# Designing a minibinder for cobalamin adenosyltransferase

The target is a bacterial cobalamin adenosyltransferase.

Target sequence: MSLVLSVPSSVITASAASLACQAAVAHAEALGIRINVAVTDASGTLAAFLRMPNAFLHSIDIAIDKAYTAASFGFPTSQWGGVIGDDELLRIGLNQRQRLVLFGGGLPIVAGGQRIGGIGVSGGSAEQDEACARAGLKALGLD

Starting binder: GDEMSEEEREEEIFDELEELYEQYKEEGMSDEEFKELVKEVLKNNYGIDGMVDDLFYAFLRLQQ

A model of the two together, with the target as the first chain:
């Protein structure tokens, strides 16, 4: 018996990441908001990014962090409230972590049962940001 | 020129959030009261509606 040293993994393609970003922006236009949108691969490494003109500069890194968080944990960033529950020490501790976003706007990208990345949107309310991210997934034939 | 750059606009917003943060500390304001104050200031002074969580997150990271 020998030790298995590696496993295969799947990552989002540049074309799919770009399409997801474009669809998120199209939805933001329909909502009348200005967003930054980022897609990462499964490791949390940036794969694509779009900034709408006049979207807030600070929301650039927020969108990237939302994609990173969702890719890392594998659930929508809007679900952190349920994950934390009433654990006040956990809430305080998690808010101290760099790049960890605990509010909506980030979604994991899952294809064929495999997490291939994350998408993050910043520029509107948390709910609007998540709706834009979901539009990105819909353009890929995912939900 | 006479036009405010994107950087200058955002810096002005964050300067005002810092003033509100000092008020929050001095007056013993609850977190919810502080967040509502930030929301009202962003809306009334800057016409920003709906970015409260994002800007609040960015601001708190700068305080660390």
């Amino acid at each position: 018996m020998s030790l298995v040293l590696s496993v295969p993994s799947s990552v989002i393609t540049a074309s799919a990441a770009s399409l997801a970003c474009q669809a998120a922006v199209a939805h933001a236009e329909a909502l009348g908001i200005r967003i930054n949108v980022a897609v990462t691969d499964a490791s949390g490494t940036l794969a694509a990014f779009l900034r709408m003109p006049n979207a807030f500069l600070h929301s650039i890194d927020i969108a990237i962090d939302k994609a990173y968080t969702a890719a890392s944990f594998g659930f929508p960033t809007s679900q952190w409230g349920g994950v934390i529950g009433d654990d006040e020490l956990l809430r305080i501790g998690l808010n101290q972590r760099q790049r960890l976003v605990l509010f909506g706007g980030g979604l994991p990208i899952v294809a064929g049962g495999q997490r291939i990345g994350g998408i993050g949107v910043s520029g509107g309310s948390a709910e609007q940001d998540e709706a834009c991210a979901r539009a990105g997934l819909k353009a890929l034939g995912l939900d | 020129g006479d036009e405010m750059s994107e950087e200058e606009r955002e810096e002005e917003i964050f300067d005002e959030l810092e003033e509100l943060y000092e008020q929050y500390k001095e007056e013993g304001m609850s977190d919810e009261e502080f967040k509502e104050l930030v929301k009202e200031v962003l809306k009334n002074n800057y016409g920003i509606d709906g970015m409260v969580d994002d800007l609040f997150y960015a601001f708190l990271r700068l305080q660390q």

All structures and outcomes here are computer predictions, untested by experiment.

## 1. M51A

Q: Is this binder improved by M51A?

A: It appears not; predicted binding is about the same. The binder's loop residue Met51 rests against the target's Phe56 and Gly123. Alanine reaches only Phe56, so the Gly123 contact seems dispensable. The starting binder remains the working design.

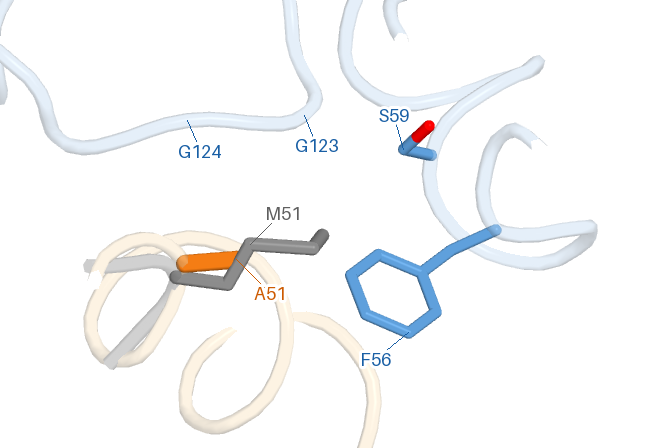
M51A near target Phe56, Ser59, Gly123 and Gly124, with the old side chain gray, the new one orange and target residues blue. Only one of the repeated predictions is pictured each time, with dashes for its possible hydrogen bonds; the description keeps to bonds found in a majority of the models.

## 2. M51A/A58T

Q: What is the verdict on M51A/A58T?

A: Detrimental, the model predicts. Binder Ala58, in helix 3, sits against target His58, and this variant has no reliable placement on the target. Since M51A alone is neutral, suspicion falls on the larger, branched threonine, or on the pairing. Neither substitution is kept.

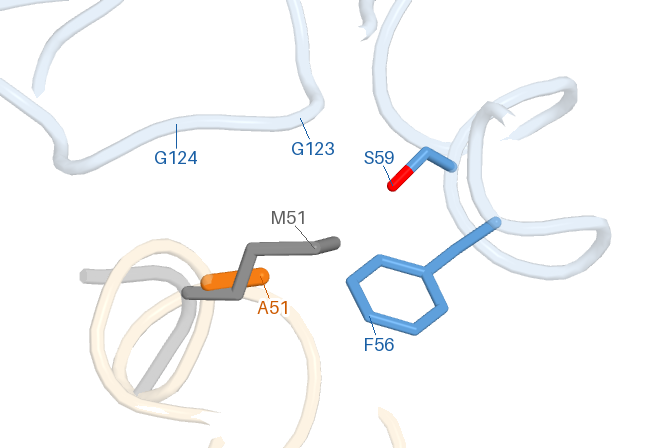
The M51A site with target Phe56, Ser59, Gly123 and Gly124.

## 3. F14T

Q: How does F14T affect binding strength?

A: Predicted binding strength decreases. Binder Phe14, in helix 1, lays its ring against target His58. The variant's docking is uncertain, but a short, polar threonine probably cannot cover the histidine as an aromatic ring does. Phe14 stays.

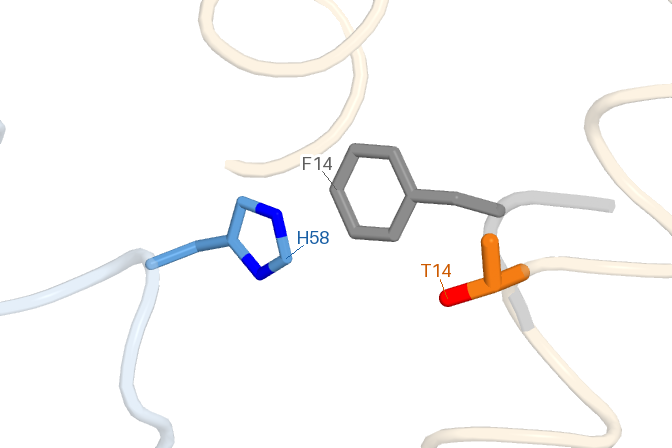
F14T beside target His58.

## 4. D54F

Q: Is the D54F variant likely to gain or lose affinity?

A: It is predicted to lose affinity. Binder Asp54, in helix 3, forms a salt bridge with target Lys66, hydrogen bonds to Ser122 and the Gly123 backbone, and touches Ile62. Phenylalanine's side chain can make none of those polar bonds, which may explain why no dependable complex emerges. The working design is unchanged.

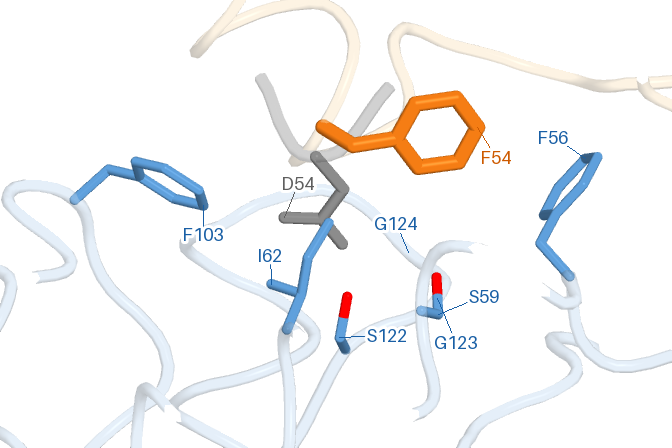
D54F among target Phe56, Ser59, Ile62, Phe103, Ser122, Gly123 and Gly124.

## 5. D54S

Q: If the budget covers only variants that improve binding, does D54S qualify?

A: It doesn't; predicted binding goes down. Serine removes a possible repulsion between binder Asp54 and target Asp129, but also the charge that pairs with Lys66. With no trustworthy model of the complex, we can only infer that a short hydroxyl is a poor replacement for the carboxylate. The substitution is dropped.

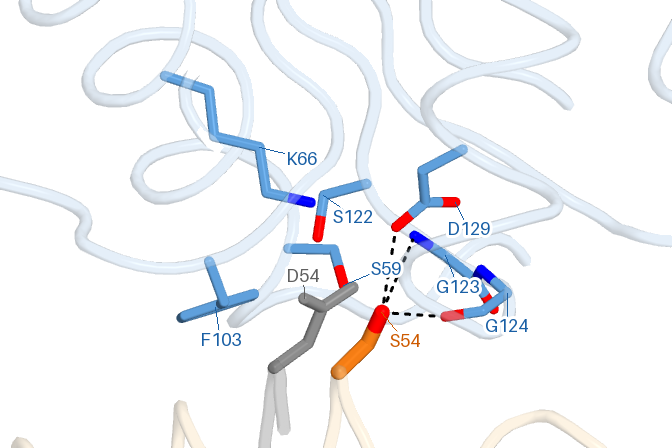
D54S among target Ser59, Lys66, Phe103, Ser122, Gly123, Gly124 and Asp129.

## 6. D54E

Q: Would D54E compromise the binder's hold on the target?

A: Yes, the hold is expected to weaken, and the binder's position becomes uncertain. Glutamate keeps the charge but adds a carbon, perhaps pushing the carboxylate out of line with target Ser122 and Gly123. Length seems to matter as well as charge, and Asp54 is retained.

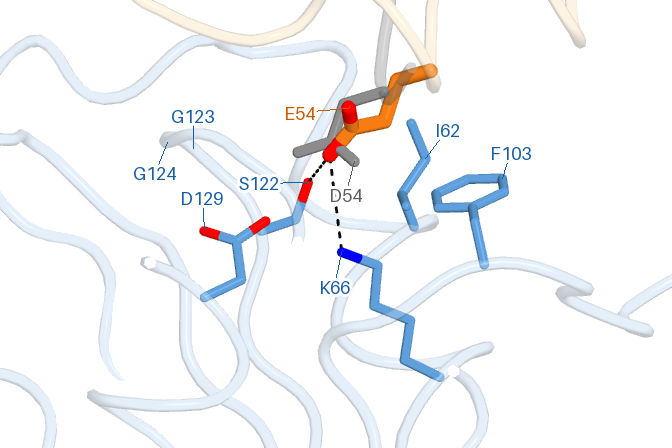
D54E among target Ile62, Lys66, Phe103, Ser122, Gly123, Gly124 and Asp129.

## 7. F14R

Q: Is this binder improved by F14R?

A: It appears not; predicted binding worsens sharply. A flexible, charged chain replaces the ring that meets target His58, and the model finds no convincing fit. As with threonine, losing a flat, nonpolar surface is a plausible cause. Arginine is discarded.

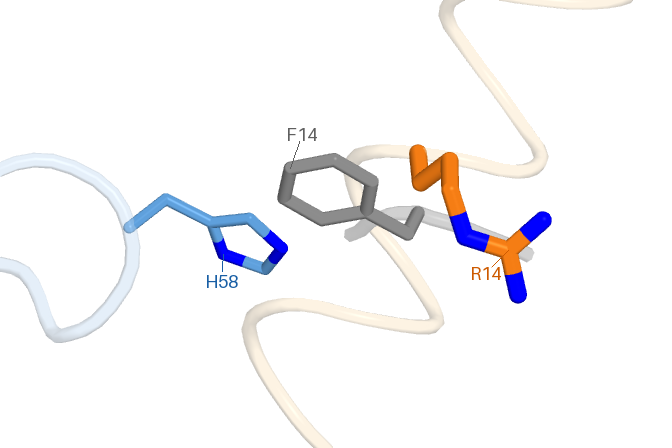
F14R beside target His58.

## 8. E10D/Y57F

Q: What is the verdict on E10D/Y57F?

A: Strongly detrimental, by prediction. Binder Glu10, in helix 1, lies against target Phe56 and Leu57, hydrogen bonding to the Leu57 and His58 backbone and the His58 side chain. Binder Tyr57, in helix 3, nestles against Ile62, Val101 and Phe103.

Aspartate shortens the first side chain, and phenylalanine removes the hydroxyl from the second. The new contacts are unresolved, and either change or both could be responsible. Neither is carried forward.

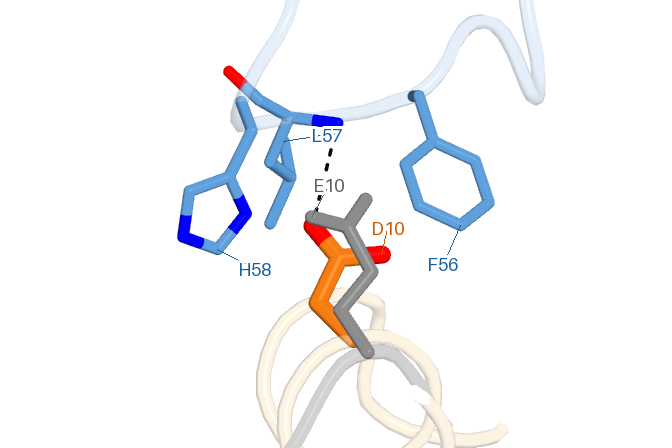
The E10D site with target Phe56, Leu57 and His58.

## 9. M51I

Q: How does M51I affect binding strength?

A: Computed binding strength falls, and the complex is poorly defined. Since alanine is tolerated here, losing methionine's reach to target Gly123 is an unlikely explanation. Isoleucine branches next to the backbone and may crowd the binder's loop beside target Phe56. It is not adopted.

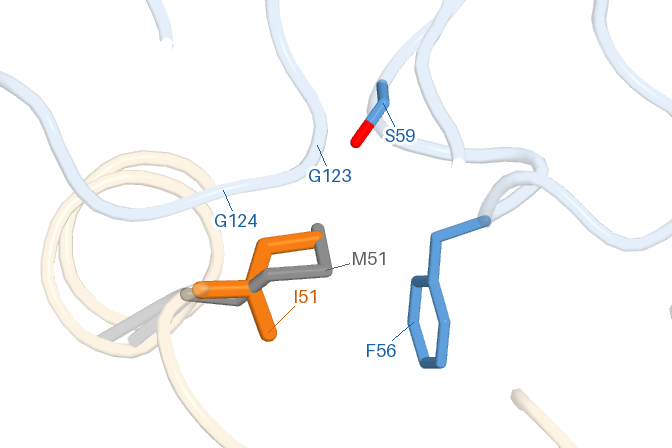
M51I near target Phe56, Ser59, Gly123 and Gly124.

## 10. F14Y

Q: Is the F14Y variant likely to gain or lose affinity?

A: A loss is predicted. Tyrosine keeps the ring that meets target His58 and adds only a hydroxyl, yet the binder no longer docks convincingly. The contacts don't show why, though every replacement tried here is more polar than phenylalanine. The starting binder is still the working design.

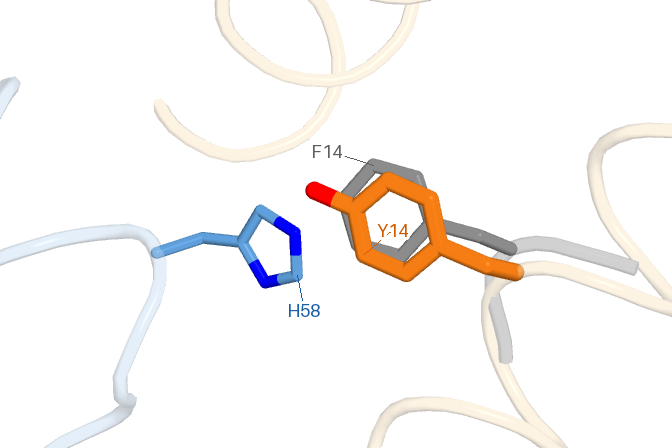
F14Y beside target His58.

## 11. M51A/L60M

Q: On a budget reserved for improvements, does M51A/L60M qualify?

A: It qualifies; predicted binding goes up. Binder Ala51 again keeps target Phe56 and gives up Gly123. Position 60, in helix 3, has no persistent target contact as either leucine or methionine. Elsewhere, binder Tyr57 gains a hydrogen bond to the target's Leu100 backbone, while binder Glu6 stops touching Leu57.

M51A alone is neutral, so L60M may help indirectly, perhaps by shifting helix 3, but it is never tested alone. Both substitutions enter the working design.

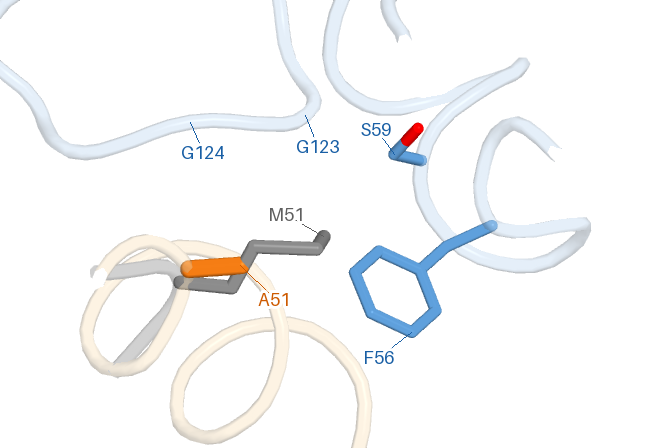
The M51A site with target Phe56, Ser59, Gly123 and Gly124.

## 12. R61K

Q: Would R61K compromise the binder's hold on the target?

A: Unlikely; the modelled hold tightens. In the working design, Arg61 in helix 3 hydrogen bonds to the backbone of target Arg97. Lysine keeps that bond and reaches the Asn95 backbone too. Its compact, positively charged tip may fit better among these carbonyl oxygens. R61K is carried forward.

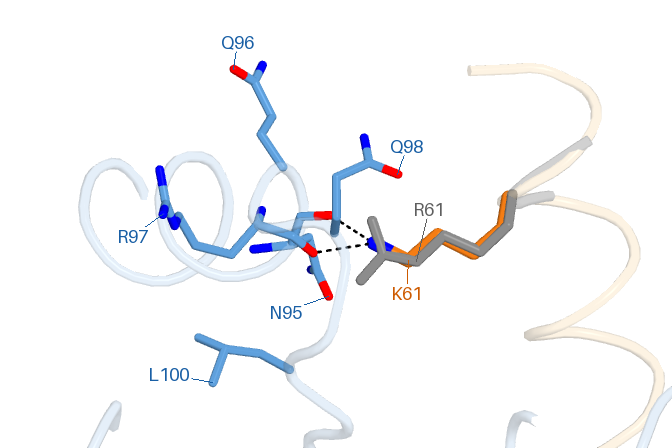
R61K near target Asn95, Gln96, Arg97, Gln98 and Leu100.

## 13. A58T

Q: Is this binder improved by A58T?

A: It appears not; predicted binding is far worse. Threonine still touches target His58, but binder Leu55 loses contact with target Phe56. The extra bulk may prop helix 3 away from the surface, which also fits step 2. The working design keeps Ala58.

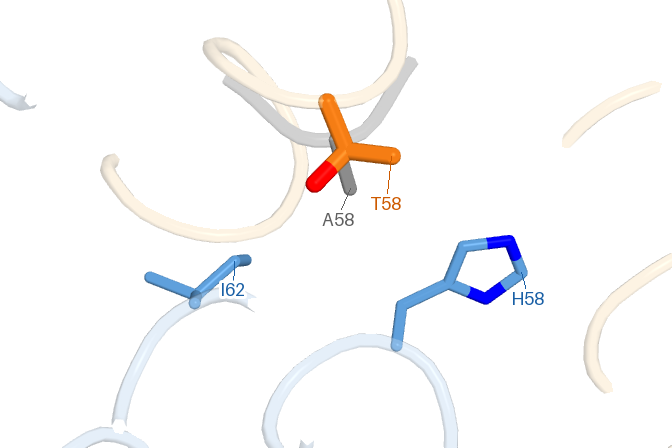
A58T beside target His58 and Ile62.

## 14. D54Y

Q: What is the verdict on D54Y?

A: It is predicted to be very detrimental, with no clear binding arrangement. In the working design, Asp54 bonds to target Lys66, Ser122 and the Gly123 backbone. Tyrosine offers a hydroxyl, but on a large, uncharged ring that probably cannot fit this polar site. Aspartate stays.

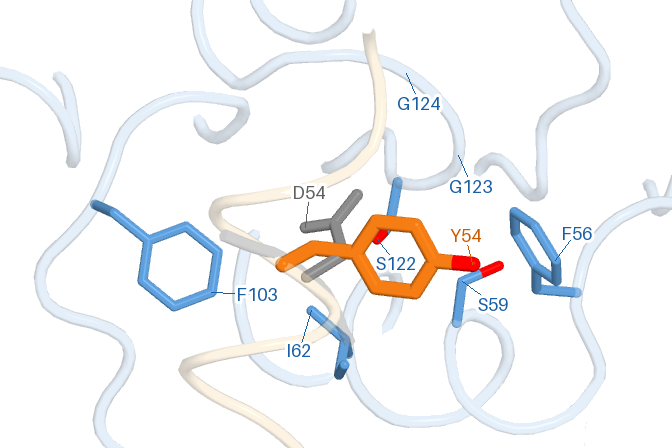
D54Y among target Phe56, Ser59, Ile62, Phe103, Ser122, Gly123 and Gly124.

## 15. L55F

Q: How does L55F affect binding strength?

A: Predicted binding strength increases. Position 55, in helix 3, meets target Phe56 before and after, and an aromatic ring plausibly offers it a broader surface. Binder Asp54 gains a hydrogen bond to target Ser59 while losing its packing against Ser122, and binder Gln64 gains one to the Asn95 backbone. L55F joins the working design.

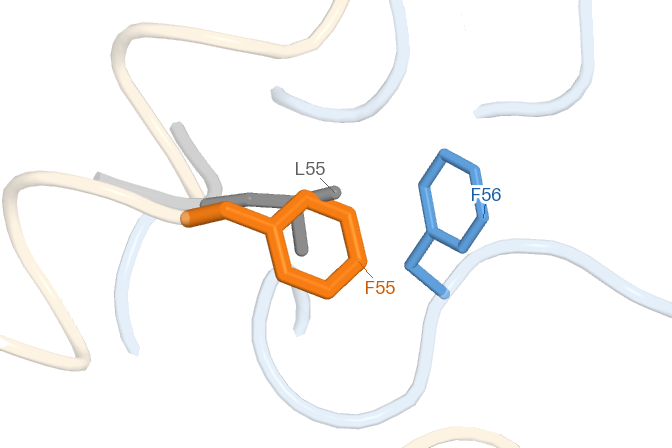
L55F beside target Phe56.

## 16. Y57L

Q: Is the Y57L variant likely to gain or lose affinity?

A: A large loss is predicted. Leucine still touches target Ile62, Val101 and Phe103, but lacks tyrosine's hydrogen bond to the Leu100 backbone. The missing hydroxyl and the smaller packing surface may both contribute. Tyr57 is retained.

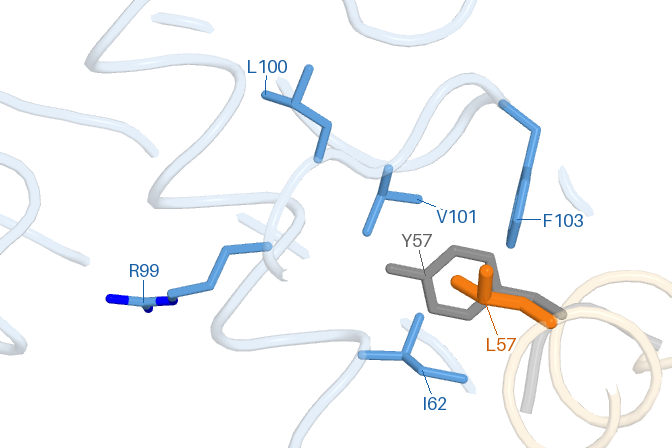
Y57L among target Ile62, Arg99, Leu100, Val101 and Phe103.

## What this target wants

The best design carries M51A/L55F/L60M/R61K. It is predicted to bind far better than the starting binder, with a confidently modelled interface.

Final sequence: GDEMSEEEREEEIFDELEELYEQYKEEGMSDEEFKELVKEVLKNNYGIDGAVDDFFYAFMKLQQ

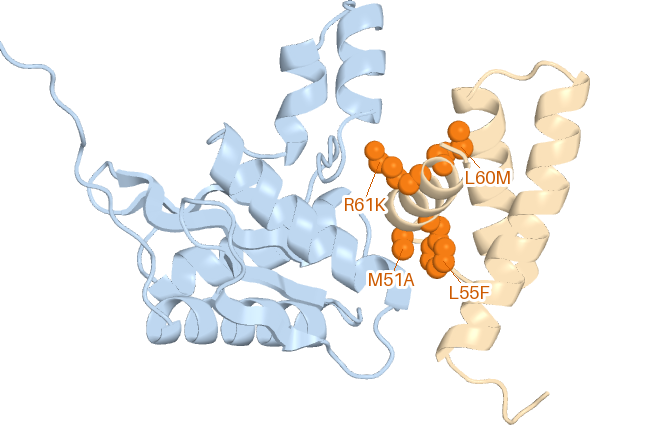
The final complex, with the target pale blue, the binder pale orange and the side chains that differ from the start as orange spheres.

The predictions favor nonpolar cover for the target's Phe56 and His58. Phe56 is met by binder Ile48, Ala51 and Phe55, with phenylalanine preferred to leucine at 55. His58 is best served by phenylalanine at 14 and a small alanine at 58. Binder Glu10 hydrogen bonds along this same stretch, though it is never changed alone.

They also favor closely fitted polar groups on helix 3. Binder Asp54 bonds to target Ser59, Ser122 and the Gly123 backbone, and outperforms every replacement even though the final model lacks its Lys66 salt bridge. Tyr57 pairs a ring against Ile62, Val101 and Phe103 with a bond to the Leu100 backbone, and Lys61 suits the backbone of Asn95 and Arg97. Met60 is supported only in combination with Ala51.

The predictions argue against more polar residues at binder position 14, isoleucine at 51, threonine at 58, leucine at 57 and the E10D/Y57F pair. At 54, they disfavor even a change as conservative as glutamate.